The site on this S-protein homolog from Apioideae poses a mixed chemical problem. A binder has to pair with an exposed strand, accommodate several acidic side chains, and cover leucine, methionine and tryptophan residues lying close to those charges.

Target sequence: MRPNKFFPALAIAIYLISTKCYSKITVEIISGIHSHAEPVRVRCQSKDDDLGYHSLESQEHMDWQFKPTLLGNTLFFCHFYWNGKDKSIVVYDNNKMYAKCINRVQRILKCCWKVKADGFYFSNINRRGTYVKMYDW

The starting design is a 63-residue minibinder: MRRSYTKAELQAILARKRREYAAQGYASTAEPTGEDYEPFSFYVRRPEDGKPELRFRFPFRAA

In silico complex, binder last:
């Protein structure tokens, strides 16, 4: 089917949606736990992928990239363990978090999570040095 | 709180992580970044398809 002059806005919208659907999303987990404490342990999963268990040393970063599917909702959640405590949080939800992870200046999608002794903090990198507390342990 | 690692500490961490991930059947590599404050990236991936690729980075600062 060819677009015609009666549907120019629709053809433009389809083109723009197609090009944006190929943008990679990065999720980053940062340990904000001090260096003499035990490492944070983390297991992150989506519906289709289990990334496994990993330990993060103080100030260590872990990240991964993915492209969201055109037909489904991409959701990653992570289960954190530290100092006898554990907590699961959603670190990416395509329906709820896509806009929060936009870096308007760099035109990238990055969801940064910092784990601290008092909870879990979020940033989208265009707020360098600024993290917002989202959850307690 | 320490916010950076010495070169010796970073090398020890990387060597330990290589052994731990190899014991779990992962492939791993360490590559220089060309940056002073995070000089290496450590990558972990499944050997059969290389997915997902996890990247680990550590801060480094001269004293």
């Amino acid at each position: 089917m060819r677009p015609n002059k009666f549907f120019p806005a629709l053809a433009i919208a389809i083109y723009l949606i197609s090009t944006k659907c190929y943008s990679k999303i990065t999720v980053e987990i940062i340990s904000g736990i001090h260096s003499h404490a035990e490492p944070v342990r983390v297991r992150c999963q989506s519906k289709d992928d289990d990334l496994g268990y990993h330990s993060l040393e103080s100030q260590e970063h872990m990240d991964w990239q993915f492209k969201p599917t055109l037909l489904g909702n991409t959701l990653f959640f992570c289960h954190f363990y530290w100092n006898g405590k554990d907590k699961s949080i959603v670190v990416y939800d395509n329906n709820k978090m896509y806009a929060k992870c936009i870096n308007r200046v760099q035109r990238i999608l990055k969801c940064c999570w910092k784990v601290k002794a008092d909870g879990f903090y979020f940033s989208n990198i265009n707020r360098r040095g600024t993290y917002v507390k989202m959850y307690d342990w | 709180m320490r916010r950076s690692y010495t070169k010796a500490e970073l090398q020890a961490i990387l060597a330990r992580k290589r052994r731990e991930y190899a014991a779990q059947g992962y492939a791993s590599t360490a590559e220089p970044t060309g940056e002073d404050y995070e000089p290496f990236s450590f990558y972990v991936r499944r050997p059969e398809d290389g997915k997902p690729e996890l990247r680990f980075r550590f801060p480094f600062r001269a004293a």

All structures and binding effects here are computed estimates that only experiments could confirm. Initially, binder residues 54 to 59 run along the target, with R55 and R57 making backbone hydrogen bonds to target D63 and H61. A binder helix adds R16, K17 and Y21. Mutations always refer to the binder, and each mutant is built on and compared with the current lead, at first the starting design.

Predicted affinity for M1→E + K17→N + R55→M: severely compromised. No reliable pose emerges. Binder M1 only grazed target Q59, but K17 formed a salt bridge with target E60 and R55 another with target D63. Removing two positive charges that face acids, while adding a negative one, is a plausible cause, although no single mutation can be blamed.

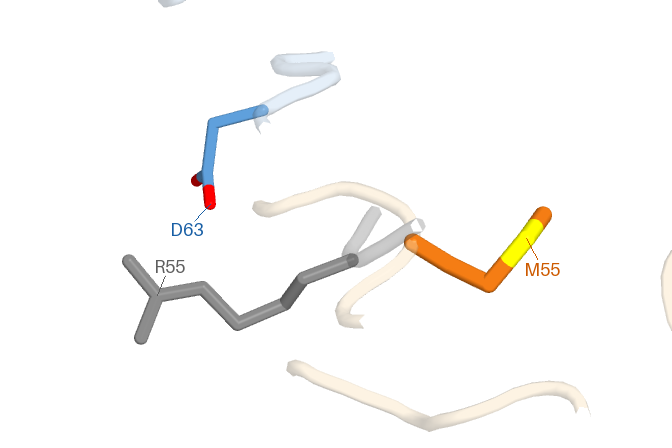
R55→M near target D63, laid onto the earlier pose, with the old side chain gray, the new one orange and target residues blue. Throughout, dashed lines are the polar contacts of just the one model drawn; the text goes by what most predictions agree on, which may be fewer bonds.

Introduced into this binder, Y21→S + F56→D is a major setback for predicted binding. Again the model cannot place the binder with confidence. Its Y21 lay against target H54 and hydrogen-bonded to it, while F56 covered target H54, L56 and M62. Both rings are gone, and aspartate brings a charge to a largely nonpolar patch.

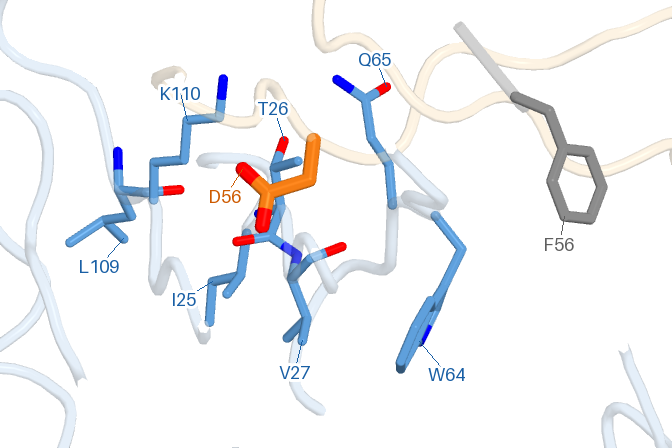
F56→D laid onto the earlier pose, with target residues including V27, W64 and K110.

Consider R2→A + R3→K, which is predicted to improve binding. Both arginines merely brushed target Q59, as the new A2 does. Binder K3, however, rests against target S35 and S58, and binder F58 gains contact with target E57. A better-seated N-terminus may explain the gain. This mutant becomes the current lead.

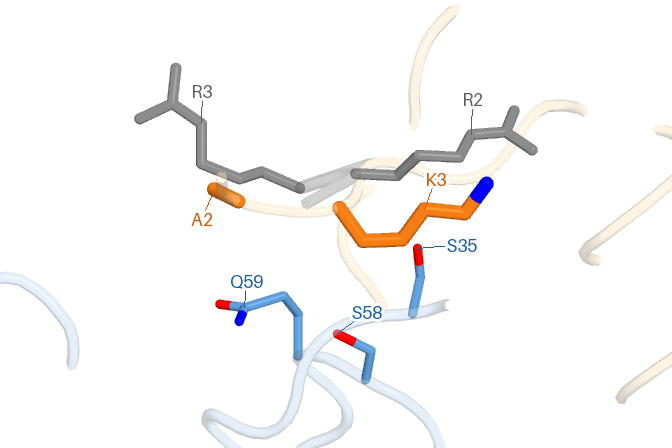
R2→A + R3→K with target S35, S58 and Q59.

Change: F58→L + P59→R. Expected effect on the binder's hold on the target: much looser. Leucine still meets target E60 but no longer reaches E57. Binder P59 sat against target Q59, whereas the arginine lies near target R127, where repulsion is likely. Binder Y5 and K17 also lose their hydrogen bonds to the target backbone, so the disturbance spreads beyond the mutated pair.

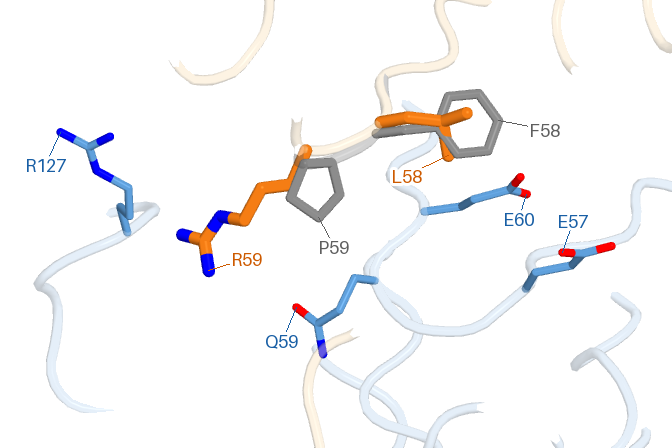
F58→L + P59→R with target E57, Q59, E60 and R127.

Computed affinity for A2→R + L54→M: sharply reduced. The restored arginine hardly engages target Q59. Binder L54 fitted against target L51, H54 and W64, and methionine here misses the tryptophan. Binder K3 and F58 also lose their contacts with target S58 and E57, respectively. New contacts from binder Y26 and R57 apparently do not compensate.

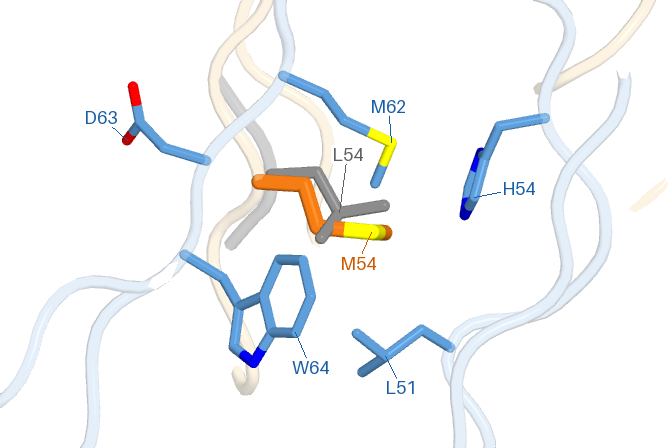
L54→M with target L51, H54, M62, D63 and W64.

In this binder, L54→F + R55→Y is a large predicted setback. The mutant has no dependable pose. Phenylalanine may be too bulky or rigid for the leucine's place among target L51, H54 and W64, and tyrosine cannot replace the salt bridge to target D63. Either could be responsible.

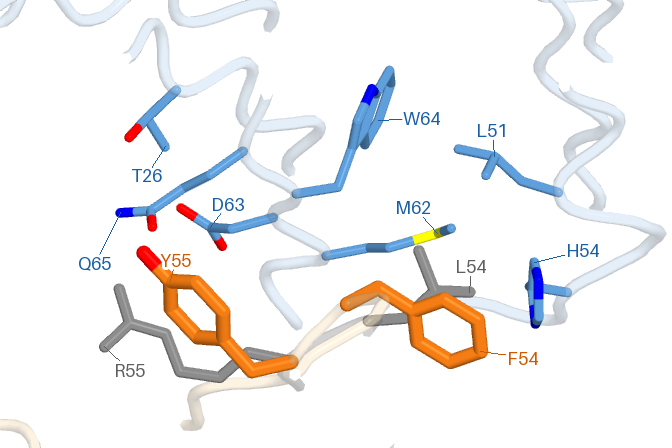
L54→F + R55→Y with target residues including L51, H54, D63 and W64.

Consider P39→W + V44→L, which tends to strengthen modelled binding. Neither original residue, both in the binder's second strand, touched the target consistently. W39 now lies against target H61, while L44 only skims target H54. The broad indole surface is the likelier contributor, though it is not tested alone. Binder E38 loses a salt bridge with target R127, but binder R57 also escapes that residue's like charge. Both mutations join the current lead.

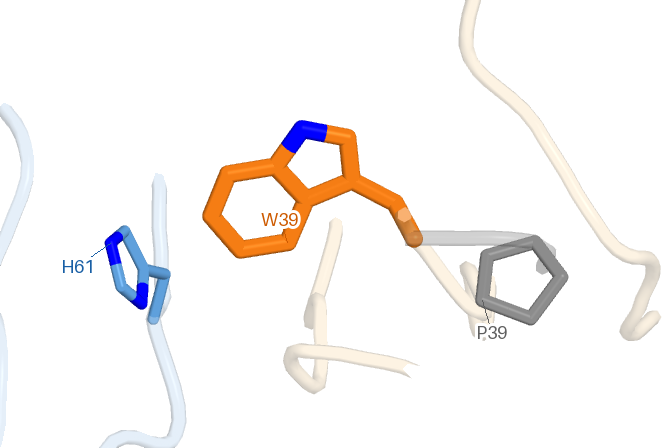
P39→W with target H61.

Change: L10→A + L54→M. Predicted hold on the target: far looser. Methionine trades target W64 for M62 while keeping L51 and H54, and binder F58 slips off target E57. Helix position 10 has no lasting target contact with either side chain, so any cost there is probably indirect, perhaps through the binder's own packing.

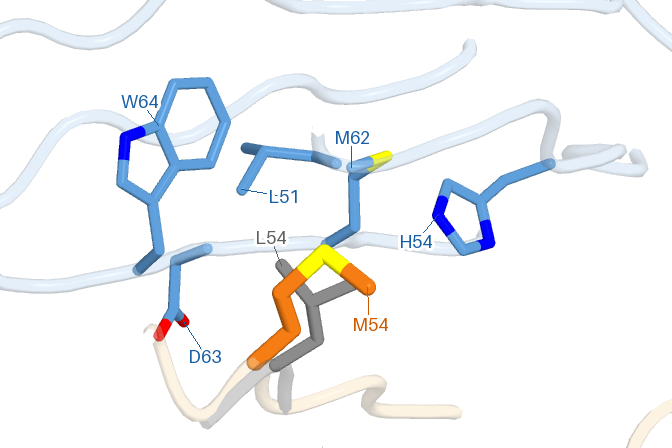
L54→M among target L51, H54, M62, D63 and W64.

Expected affinity for R46→K + R57→N: compromised. Binder R46 had only a marginal contact with target D50, which lysine drops. N57 keeps the backbone bond to target H61 and adds a hydrogen bond to target D63, but gives up arginine's packing on H61 and its salt bridge with target E28. Those seem to outweigh the drawback of a positive charge near target K110.

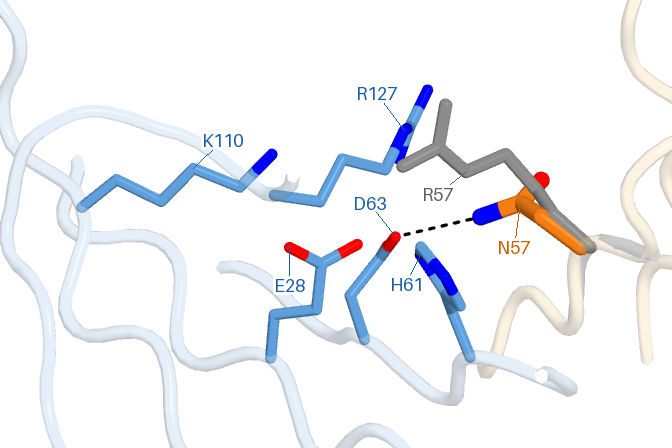
R57→N with target E28, H61, D63, K110 and R127.

Introduced together, L10→A + E20→Y + L54→M are a setback for computed binding. Binder E20 had no regular partner, whereas Y20 hydrogen-bonds to the backbone of target Y53. M54 now reaches target L51, H54, M62 and W64, although binder F58 again leaves target E57. The predicted loss is smaller than for L10→A + L54→M, which suggests that the tyrosine helps in this setting.

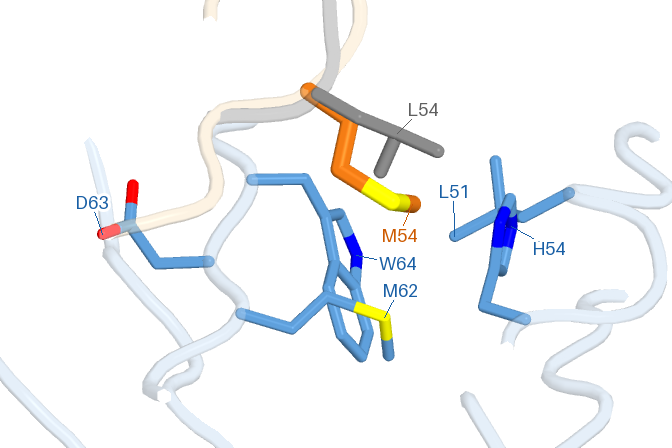
L54→M beside target L51, H54, M62, D63 and W64.

Consider Y21→T + L44→T, which leaves predicted binding about where it is. Binder position 21 loses its hydrogen bond and most of its contact with target H54, and position 44 loses its faint contact there. A new hydrogen bond from binder Q24 to the backbone of target Y53 may compensate. The current lead stays. This tolerance points toward F56→D as the larger problem in Y21→S + F56→D.

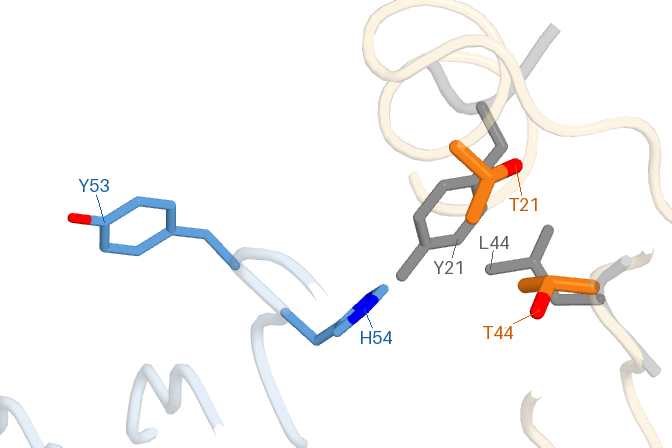
Y21→T + L44→T with target Y53 and H54.

Change: K17→R + F58→A. Modelled hold on the target: much weaker. Arginine preserves the salt bridge to target E60 but not lysine's hydrogen bond to the backbone of target S55. Alanine scarcely reaches the target, where phenylalanine covered E57 and E60. Keeping the charge does not appear to offset these losses.

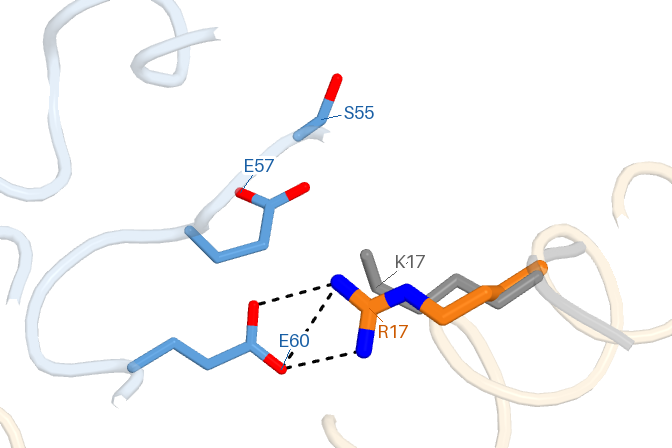
K17→R with target S55, E57 and E60.

Predicted affinity for I13→A + F56→E: greatly diminished. The binder adopts a different pose. Its I13 rested on target E57 and its F56 on target H54, L56 and M62, and neither replacement holds a target contact. As with aspartate, a carboxylate at position 56 seems poorly suited to that patch, though the shortened helix residue may share the blame.

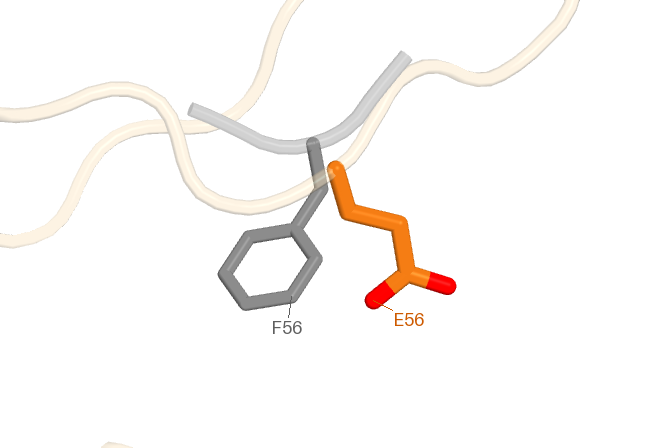
F56→E, with the old binder laid onto the new pose and no target residue close enough to draw.

Introduced into this binder, E20→Y + A27→L + L54→M is an improvement for predicted binding. Y20 supplies a hydrogen bond to the backbone of target Y53, and M54 adds target M62 to the leucine's three partners. Binder position 27 stays out of steady contact. The mutant differs from L10→A + E20→Y + L54→M only in keeping L10 and gaining L27, so residues away from the interface seem to matter, perhaps by supporting the fold. All three mutations pass into the current lead.

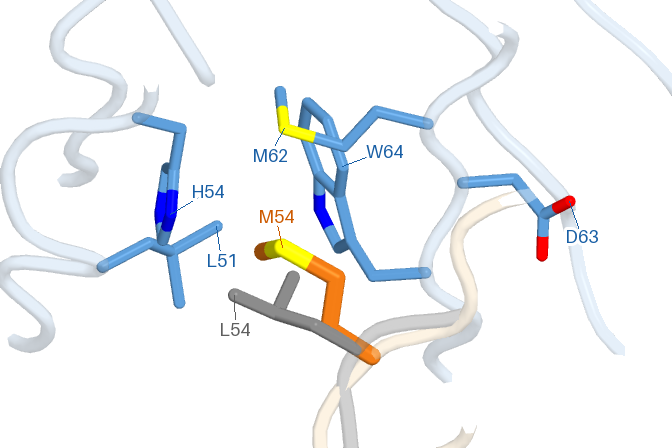
L54→M with target residues L51, H54, M62, D63 and W64.

Consider Y21→F + R55→Y, which is expected to worsen binding greatly. No convincing pose is found. Phenylalanine lacks the hydroxyl for hydrogen bonding to target H54, and tyrosine lacks the charge to pair with target D63. Since threonine was tolerated at binder position 21 in an earlier lead, R55→Y is the stronger suspect.

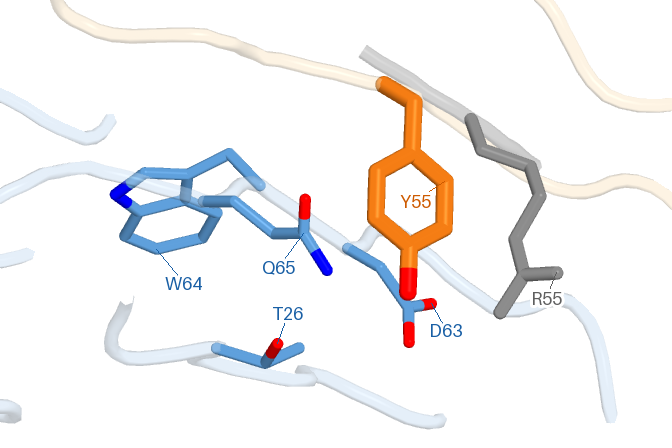
R55→Y with target T26, D63, W64 and Q65.

Change: Y5→S + R55→K. Computed hold on the target: far looser. Lysine retains the backbone bond, packing and salt bridge with target D63, so its contacts do not explain the drop. Serine loses the hydrogen bond from binder Y5 to the backbone of target S58, while binder K3 leaves target S35 and binder F58 leaves target E57. A loosened N-terminus may be the cause.

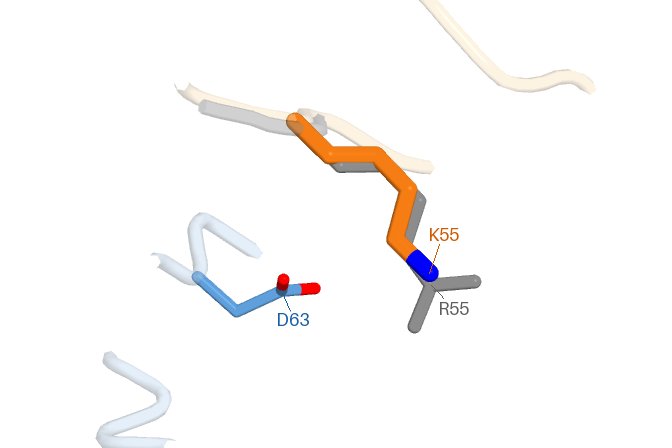
R55→K with target D63.

Modelled affinity for Y20→N + Y21→L + R55→K: badly compromised. The pose shifts. N20 loses the bond to the backbone of target Y53, L21 makes only glancing contact with target H54, and K55 keeps just its backbone bond to target D63. Helix and strand appear to lose their side-chain anchors together.

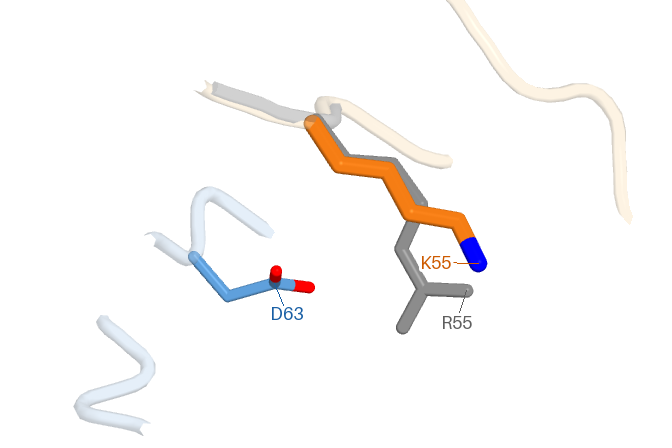
R55→K beside target D63.

In this binder, I13→Q + R16→F + F58→H is a major setback for expected binding. All three original residues engaged target E57, I13 and F58 by packing and R16 by a salt bridge. Q13 hardly reaches it and F16 has no consistent contact. H58 stays against target E60 and hydrogen-bonds to the backbone of target S58, which seems too little to make up for uncovering E57.

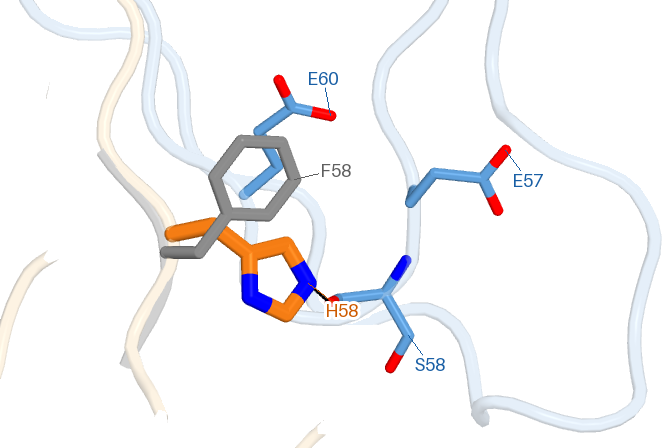
F58→H with target E57, S58 and E60.

The best design overall carries R2→A + R3→K + E20→Y + A27→L + P39→W + V44→L + L54→M. It is predicted to bind far better than the starting design, with a confidently modelled interface.

Final sequence: MAKSYTKAELQAILARKRRYYAAQGYLSTAEPTGEDYEWFSFYLRRPEDGKPEMRFRFPFRAA

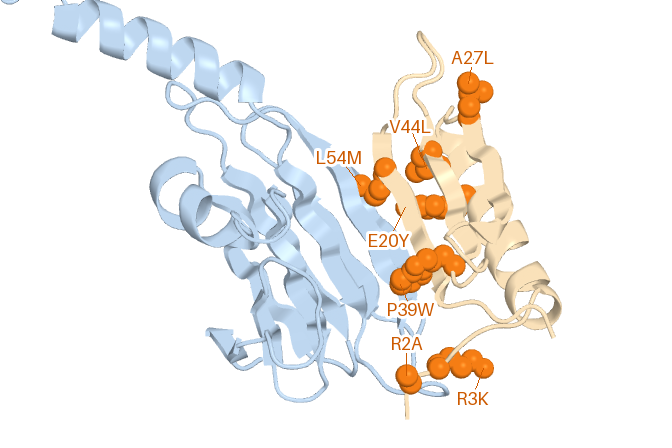
The final complex, with the target pale blue, the binder pale orange and side chains that differ from the start as orange spheres.

The predictions favor a binder strand paired with the backbone of target H61 and D63, with arginines at binder positions 55 and 57 to meet target D63 and E28. They favor phenylalanine at 56 over target H54, L56 and M62, and at 58 over target E57 and E60, followed by proline against target Q59. Position 54 suits a flexible nonpolar side chain that reaches target W64. Leucine does this, while methionine features in a predicted gain only alongside Y20, L27 and the retained L10.

Around that strand, the favored binder has I13 and R16 on target E57, K17 on target S55 and E60, and W39 on target H61. Its Y5 and Y20 hydrogen-bond to the backbone of target S58 and Y53, and its K3 rests on target S35. Binder position 21 appears more forgiving.

The predictions argue against acids at binder position 56, neutral replacements at 55 and 57, smaller side chains at 58, arginine at 59 near target R127, and trimming L10. Even lysine at 55 appears only in mutants predicted to bind much worse. Because every mutant combines changes, these preferences are inferences about individual positions and are best supported in the combinations described.